Student: The target is a putative metal-dependent phosphoesterase of the PHP family, from Bacillota: MTAERGGADLHTHTTASDGTVTPRERIRMAREAELEFVGITDHDTLAGLPAAREAAREAGVVLVPGVELSTDVDLGSRRVGVHILGYWVDEAAEPLVQLLARRRASREQRLARMLQRLAEAGIVLDEERIRAMAQGGAIGRPHVARALVEAGVVATVAEAFERYLTPGKPGYVPRAPLAPEEAIAAIRAAGGVPVLAHPGLLPSRLQGLWPAWKRMGLAGVEVYHSKHSPGQAADFLARARELDLVPTGGSDCHGPQPGQPALMGRVRVPREWVERLAARAADPEHTL

The starting design is an 86-residue minibinder: MTADERFAALKAAGDAGDEAELERLADQLRERGDSSLVIRLFRRAVESDPSKLPHQAAFDSVEETPDHDDGYLLNYLVYQLIQAFR

Folding the sequences together gives this model.
């Protein structure tokens, strides 16, 4: 009912990381979907925000500037990836800028080591081709997986992960760790608003960590997401209320992809939730 | 619980429209942390029912969630597996 016109999609990606359209194109799509607010939340980078800001001003859409930080929870037996969104950060805050630079450098080092390990196993991939697949954005295991498919080593991306790119397999290199608490702290030190992304994709026992994350500065949780069921959304909304976390939502749109229409605008949250989220920033007067 | 038992449970829950049971089974797979098992279950689902071929394309679209760490990748793969039984 609330998702047909107006409102906000607070979680989208561009070619600044791993989306298929530029920041300017993403803003145009937000306008065409009749969104009032759009969040640009590229993985571990703020690089798309200047162009998005200019485009948003021109299109009459309100940009909610953001970033999605990749973190890990250590469960002892394995690590679980947890994403932390950050909204309205000071984009020049040195601790955050340095953290992002280290995260990007770590991904580059990881790619180089993955290719080296695969070469040691007799599989030589074309690094320039892999970088071209990313179109200047962030490179990760999915791009290596696609390169394995293109090279005829495996038939599918899923097979690439099963045989080469998961722990214990020849091409696997772990990501450098970053704890959710460190990401929350970095976002807060930059004056921003940290939000737990898509909790429905996490093992349910991690909900036990939400109270501690709230005490460390977590301000919101993504209740609505393209990959949340209605039952999950209802549960997360109740938990957000119990913990005084602002509920948010977004499509997590990366597309469009060939044969798959873009998710933009399929998840919308009311303006009121954006306003509540902005009130949690260090300087709310300079958010909306 | 064996792979055969997991497959049968997923199929029974899907056939019954039992969303709560599908989510429970998904949570068990996420907690277990075995990506190879999830991929094998998915392959079996597609092989046994050609109507699931569109889910194969979605399963292979891992690129929509870049920077897949091992925990996040597993959880995404489980999501796609469950979609194949819905």
């Amino acid at each position: 009912m609330t998702a047909e016109r107006g409102g906000a999609d607070l979680h989208t990606h561009t070619t600044a990381s791993d989306g298929t359209v530029t920041p300017r194109e993403r803003i145009r799509m937000a306008r065409e979907a009749e969104l009032e607010f759009v969040g640009i939340t590229d993985h571990d980078t703020l690089a798309g925000l200047p162009a998005a800001r200019e485009a948003a001003r021109e299109a009459g859409v309100v940009l909610v500037p953001g970033v999605e930080l990749s973190t890990d929870v250590d469960l002892g037996s394995r690590r679980v990836g947890v994403h932390i969104l950050g909204y309205w950060v000071d984009e020049a805050a040195e601790p955050l800028v340095q953290l992002l630079a280290r995260r990007r450098a770590s991904r580059e080092q990881r790619l180089a080591r993955m290719l080296q390990r695969l070469a040691e196993a007799g599989i030589v991939l074309d690094e320039e081709r892999i970088r071209a697949m990313a179109q200047g954005g962030a490179i990760g295991r999915p791009h290596v997986a696609r390169a394995l498919v293109e090279a005829g080593v495996v038939a599918t991306v899923a097979e690439a992960f099963e045989r080469y790119l998961t722990p214990g397999k020849p091409g696997y290199v772990p990501r450098a760790p970053l704890a959710p608490e460190e990401a929350i702290a970095a976002i807060r030190a930059a004056g921003g608003v940290p939000v737990l992304a898509h909790p429905g994709l996490l093992p349910s026992r991690l909900q036990g960590l939400w109270p501690a994350w709230k005490r460390m500065g977590l301000a919101g949780v993504e209740v609505y997401h393209s990959k949340h069921s209605p039952g999950q959304a209802a549960d997360f909304l109740a938990r957000a209320r119990e913990l005084d976390l602002v509920p948010t939502g977004g499509s997590d749109c990366h597309g469009p992809q060939p044969g798959q229409p873009a998710l933009m605008g399929r998840v919308r949250v009311p303006r009121e939730w954006v306003e509540r989220l902005a009130a949690r920033a260090a300087d709310p007067e300079h958010t909306l | 619980m064996t792979a055969d038992e997991r497959f049968a449970a997923l199929k029974a829950a899907g056939d019954a429209g039992d969303e709560a049971e599908l989510e429970r089974l998904a949570d068990q797979l996420r907690e277990r942390g075995d990506s190879s098992l999830v991929i094998r279950l998915f392959r079996r689902a597609v092989e046994s029912d050609p109507s699931k071929l569109p889910h194969q394309a979605a399963f292979d679209s891992v690129e929509e969630t870049p920077d897949h760490d091992d925990g996040y990748l597993l959880n995404y793969l489980v999501y796609q597996l469950i979609q194949a039984f819905r």

What does the site look like?

Tutor: The target offers nonpolar surfaces around V157, A158 and F161, and around L201 and P203. It also presents histidines, including H83 and H198, and charged residues such as R141, E162 and R205. The binder meets these with helices 2 through 6. All structures and binding outcomes here are computational predictions, with no experimental measurements behind them.

Student: What happens with binder mutations E to F at position 64 and P to I at position 66?

Tutor: Predicted binding is about the same. In helix 4, E64 only grazes the target, and F64 finds no lasting partner. In helix 5, P66 rests against target H43 and H254, whereas I66 meets target D18. The start remains the working design.

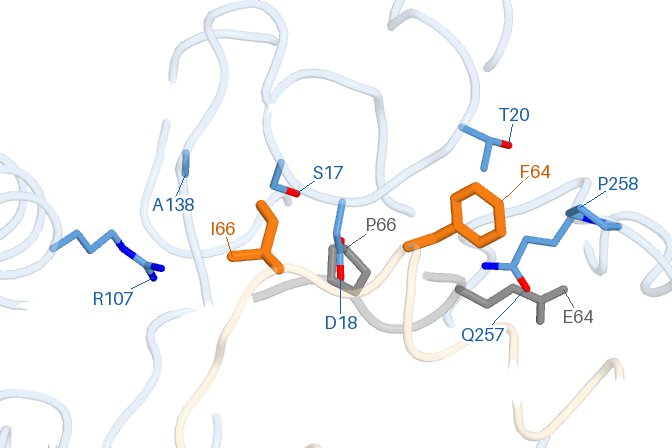
E to F at position 64 and P to I at position 66 near target D18 and Q257, with the old binder overlaid on the new pose, old side chains gray, new ones orange and target residues blue. These views use one predicted model apiece and draw its polar contacts as dashes; the description keeps to bonds found in a majority of the models.

Student: And D to E at position 70?

Tutor: It ties in silico and is not kept. D70, in helix 5, forms a salt bridge with target R141, touches target P167 and hydrogen-bonds to target Y172. The longer E70 only brushes R141 and Y172, but binder D69 gains a hydrogen bond to target H83, which may compensate.

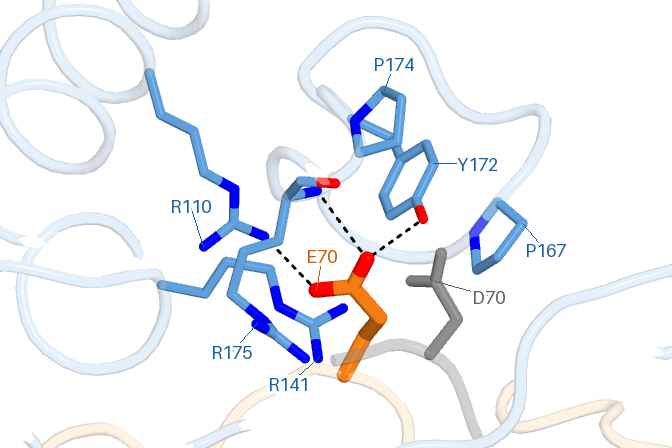
D to E at position 70, with target R141, P167 and Y172.

Student: What about E to D at position 64?

Tutor: There is no clear predicted change, so E64 stays. Its faint contacts with target D18, K227, H254 and Q257 fade with the shorter acid. Since phenylalanine is tolerated too, this position seems to contribute little in the starting design.

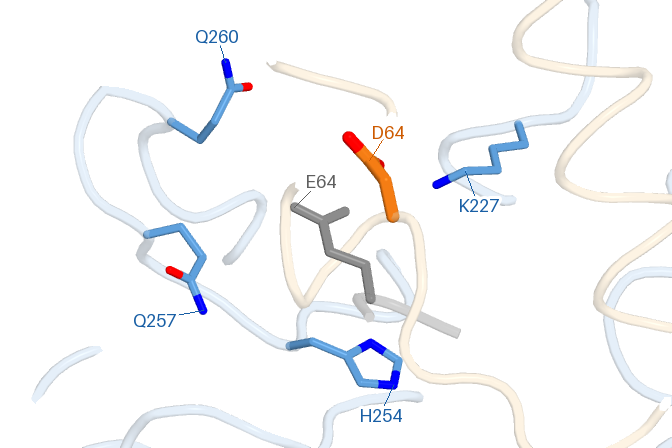
E to D at position 64, near target K227, H254 and Q257.

Student: How does Y to M at position 72 fare?

Tutor: This design is expected to be a stronger binder, and it becomes the working design. Y72, in helix 6, lies against target H83, H198 and L201. M72 keeps those partners and adds target G81, so a flexible, nonpolar chain may fit here better than a rigid ring. Neighbors adjust too: binder D70 gains a salt bridge to target R110 while leaving P167, and binder Y76 reaches target L201.

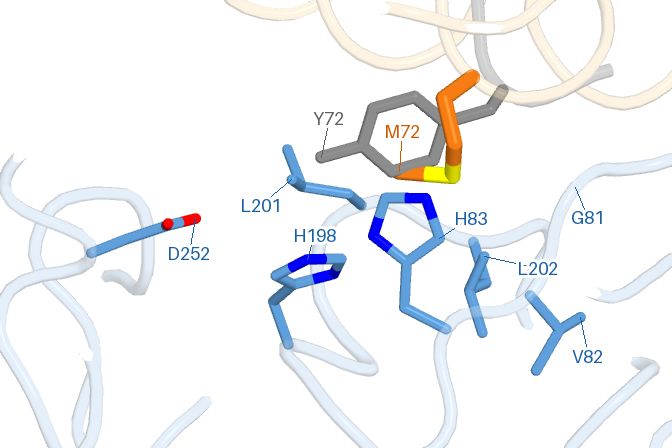
Y to M at position 72, among target G81, H83, H198 and L201.

Student: With M72 in place, what does E to L at position 63 do?

Tutor: It brings a predicted gain and is carried forward. Both side chains sit against target A158 and F161 from helix 4. Leucine probably suits that nonpolar patch because it avoids the cost of stripping water from a charge. Elsewhere, binder S36 and S61 gain hydrogen bonds to the target's E162 backbone and Q257, respectively.

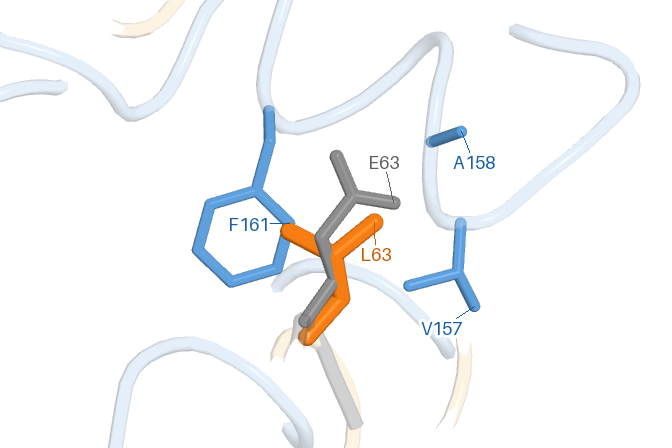
E to L at position 63, beside target V157, A158 and F161.

Student: And R to H at position 30?

Tutor: Predicted binding holds level, and R30 stays. From helix 2, R30 makes hydrogen bonds involving target R78 and L201, and lies along L201, L202 and P203. H30 retains only P203, and binder N75 also leaves target L201. The contacts don't explain why these losses cost so little.

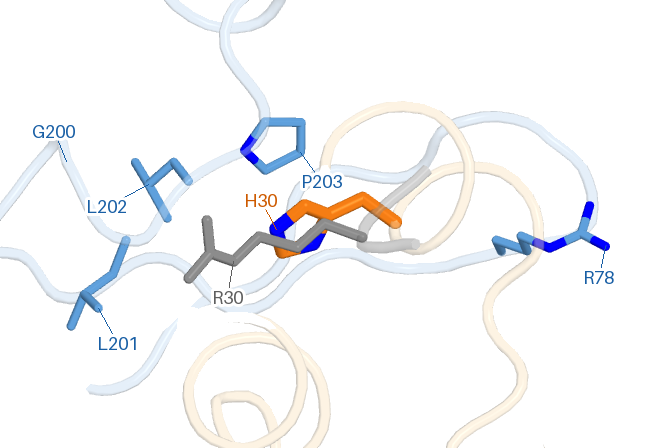
R to H at position 30, with target R78, L201 and P203.

Student: What about E to R at position 31 with L to I at position 73?

Tutor: The pair underperforms in silico and is dropped. E31, in helix 2, has a salt bridge to target R205. R31 puts a positive charge beside that arginine, though its backbone gains a hydrogen bond to target S77. In helix 6, I73 keeps the leucine's contact with target F161 and adds P142. Charge reversal is a plausible cause, but neither mutation is tested alone.

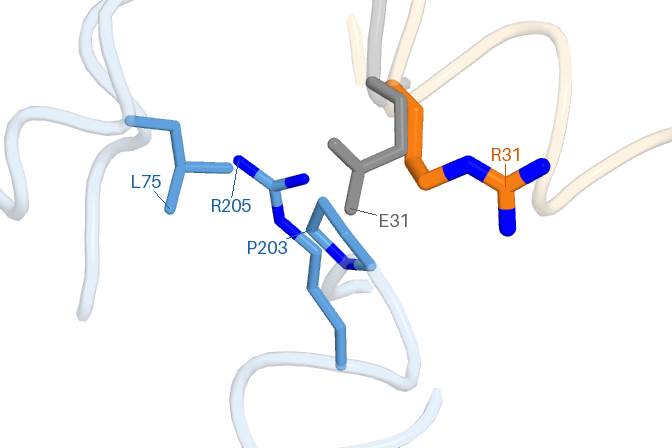
E to R at position 31, near target P203 and R205.

Student: And D to G at position 27 with E to D at position 31?

Tutor: Predicted binding is weaker, so neither is kept. D27, in helix 2, hydrogen-bonds to the side chain and backbone of target S204, and glycine gives that up. D31 pairs with target R78 in place of R205, while binder R30 loses part of its hold on the target's L201 to P203 loop. Helix 2 may be less well anchored through either mutation or both.

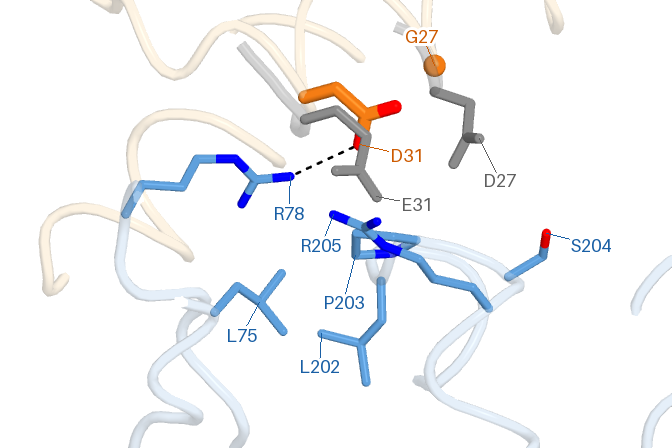
D to G at position 27 and E to D at position 31, with target R78, S204 and R205.

Student: What does E to A at position 23 do?

Tutor: It is neutral in silico, and the working design stands. E23, also in helix 2, only skims target Q232 in this design, and alanine has no regular partner. There seems to be little to lose here.

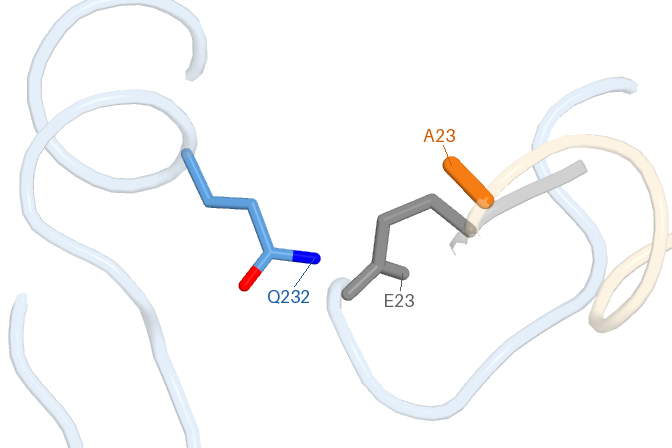
E to A at position 23, near target Q232.

Student: How about D to R at position 70 with G to W at position 71?

Tutor: That is a large predicted loss, and both are discarded. In the working design, D70 forms salt bridges with target R110 and R141, while loop residue G71 hydrogen-bonds to target G81, backbone to backbone. The variant cannot be placed reliably, so its contacts are unknown. Arginine could repel the target's arginines, and tryptophan could crowd a close backbone approach, but their effects can't be separated.

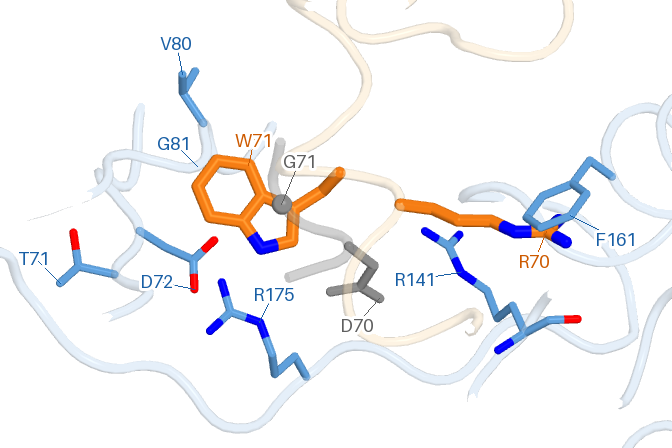
D to R at position 70 and G to W at position 71, overlaid on the earlier design's pose near target G81, R141 and R175.

Student: And D to Y at position 27?

Tutor: This design is expected to be a weaker binder, so D27 stays. Tyrosine still hydrogen-bonds to target S204, but lacks the aspartate's close fit and its bond to that residue's backbone. Binder R30 again loses loop contacts, though H30 suggests those are dispensable. The short acid's grip on S204 seems the likelier explanation.

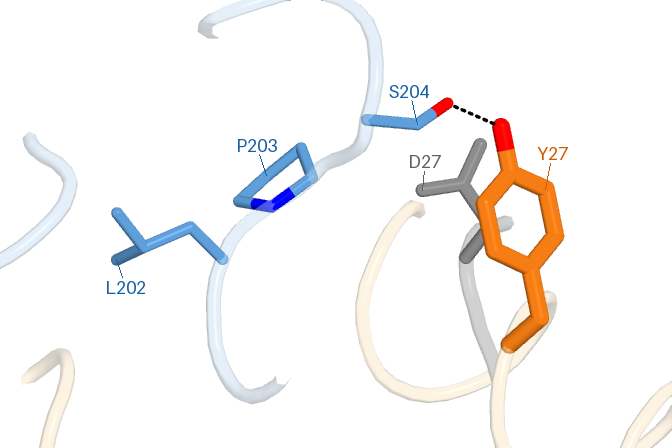
D to Y at position 27, beside target P203 and S204.

Student: What happens with S to E at position 35 and D to G at position 67?

Tutor: This pair outperforms the working design in silico, and both mutations are carried forward. In helix 3, E35 keeps the serine's contact with target T166 and adds a salt bridge to target R141. In helix 5, the salt bridges from D67 to target R110 and R141 disappear, and the backbone of G67 hydrogen-bonds to target D18. One reading is that R141 gets an acidic partner from another direction while glycine lets the chain settle differently. Neither mutation can take the credit alone.

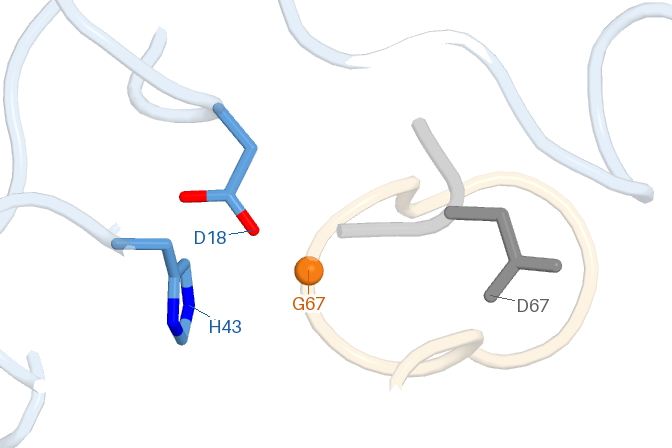
D to G at position 67 near target D18 and H43, with the old binder overlaid on the new pose.

Student: From there, what about Y to E at position 79?

Tutor: It gives a predicted loss, so Y79 stays. The tyrosine, in helix 6, spans target L201 and K227. Glutamate touches only K227, and forms no salt bridge despite the opposite charge. Covering L201 with a broad ring probably matters more than offering the lysine an acid.

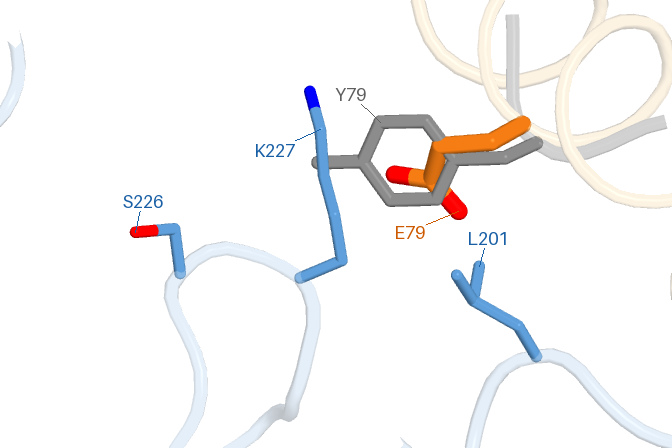
Y to E at position 79, with target L201 and K227.

Student: And R to Y at position 43 with Y to T at position 79?

Tutor: Predicted binding is weaker, and the working design is unchanged. In helix 3, R43 has a salt bridge to target E162, which Y43 trades for contact with target A158. The small T79 hardly reaches target L201 or K227. That fits a need for the ring at 79, although the lost salt bridge may also contribute.

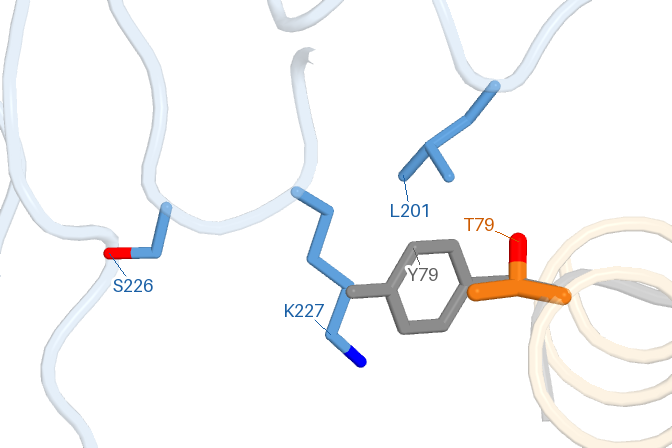
Y to T at position 79, with target L201 and K227.

Student: What about R to F at position 30 with Y to N at position 76?

Tutor: The design underperforms in silico and is set aside. F30 still lies along the target's L201 to P203 loop, but loses the arginine's hydrogen bond to the L201 backbone. Y76, in helix 6, hydrogen-bonds to target H198 and D252 and leans against L201 and K227, whereas N76 only hydrogen-bonds to K227. Since position 30 tolerates histidine, losing Y76 is the likelier cause, though it is not isolated.

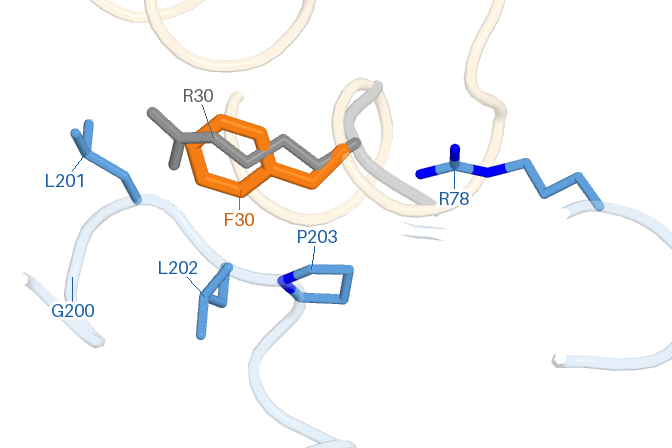
R to F at position 30, beside target R78, L201, L202 and P203.

Student: Which design is best overall?

Tutor: The one combining S to E at position 35, E to L at position 63, D to G at position 67 and Y to M at position 72. It is expected to be a far stronger binder than the start, and its interface is modelled with confidence.

Its sequence is: MTADERFAALKAAGDAGDEAELERLADQLRERGDESLVIRLFRRAVESDPSKLPHQAAFDSVLETPGHDDGMLLNYLVYQLIQAFR

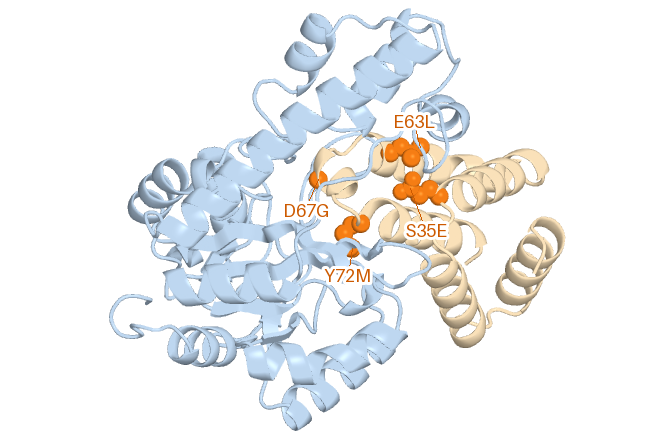
The whole final complex, with the target pale blue, the binder pale orange and side chains that differ from the start as orange spheres.

Student: So what does this target want from a binder?

Tutor: The predictions most directly favor nonpolar side chains at binder positions 63 and 72: leucine against target V157, A158 and F161, and methionine among target H83, H198 and L201. Single mutations also support a short acid at 27 for target S204 and a tyrosine at 79 across target L201 and K227.

Paired mutations give less certain support to binder E31, E35 and R43, facing target R205, R141 and E162 respectively, and to binder G67, D70, G71 and Y76. Positions 23, 30, 64 and 66 tolerate some change where tested. The predictions favor avoiding an acid at 63 or 79, a bulky ring at 27, probably a positive charge at 31, and especially arginine at 70 combined with tryptophan at 71.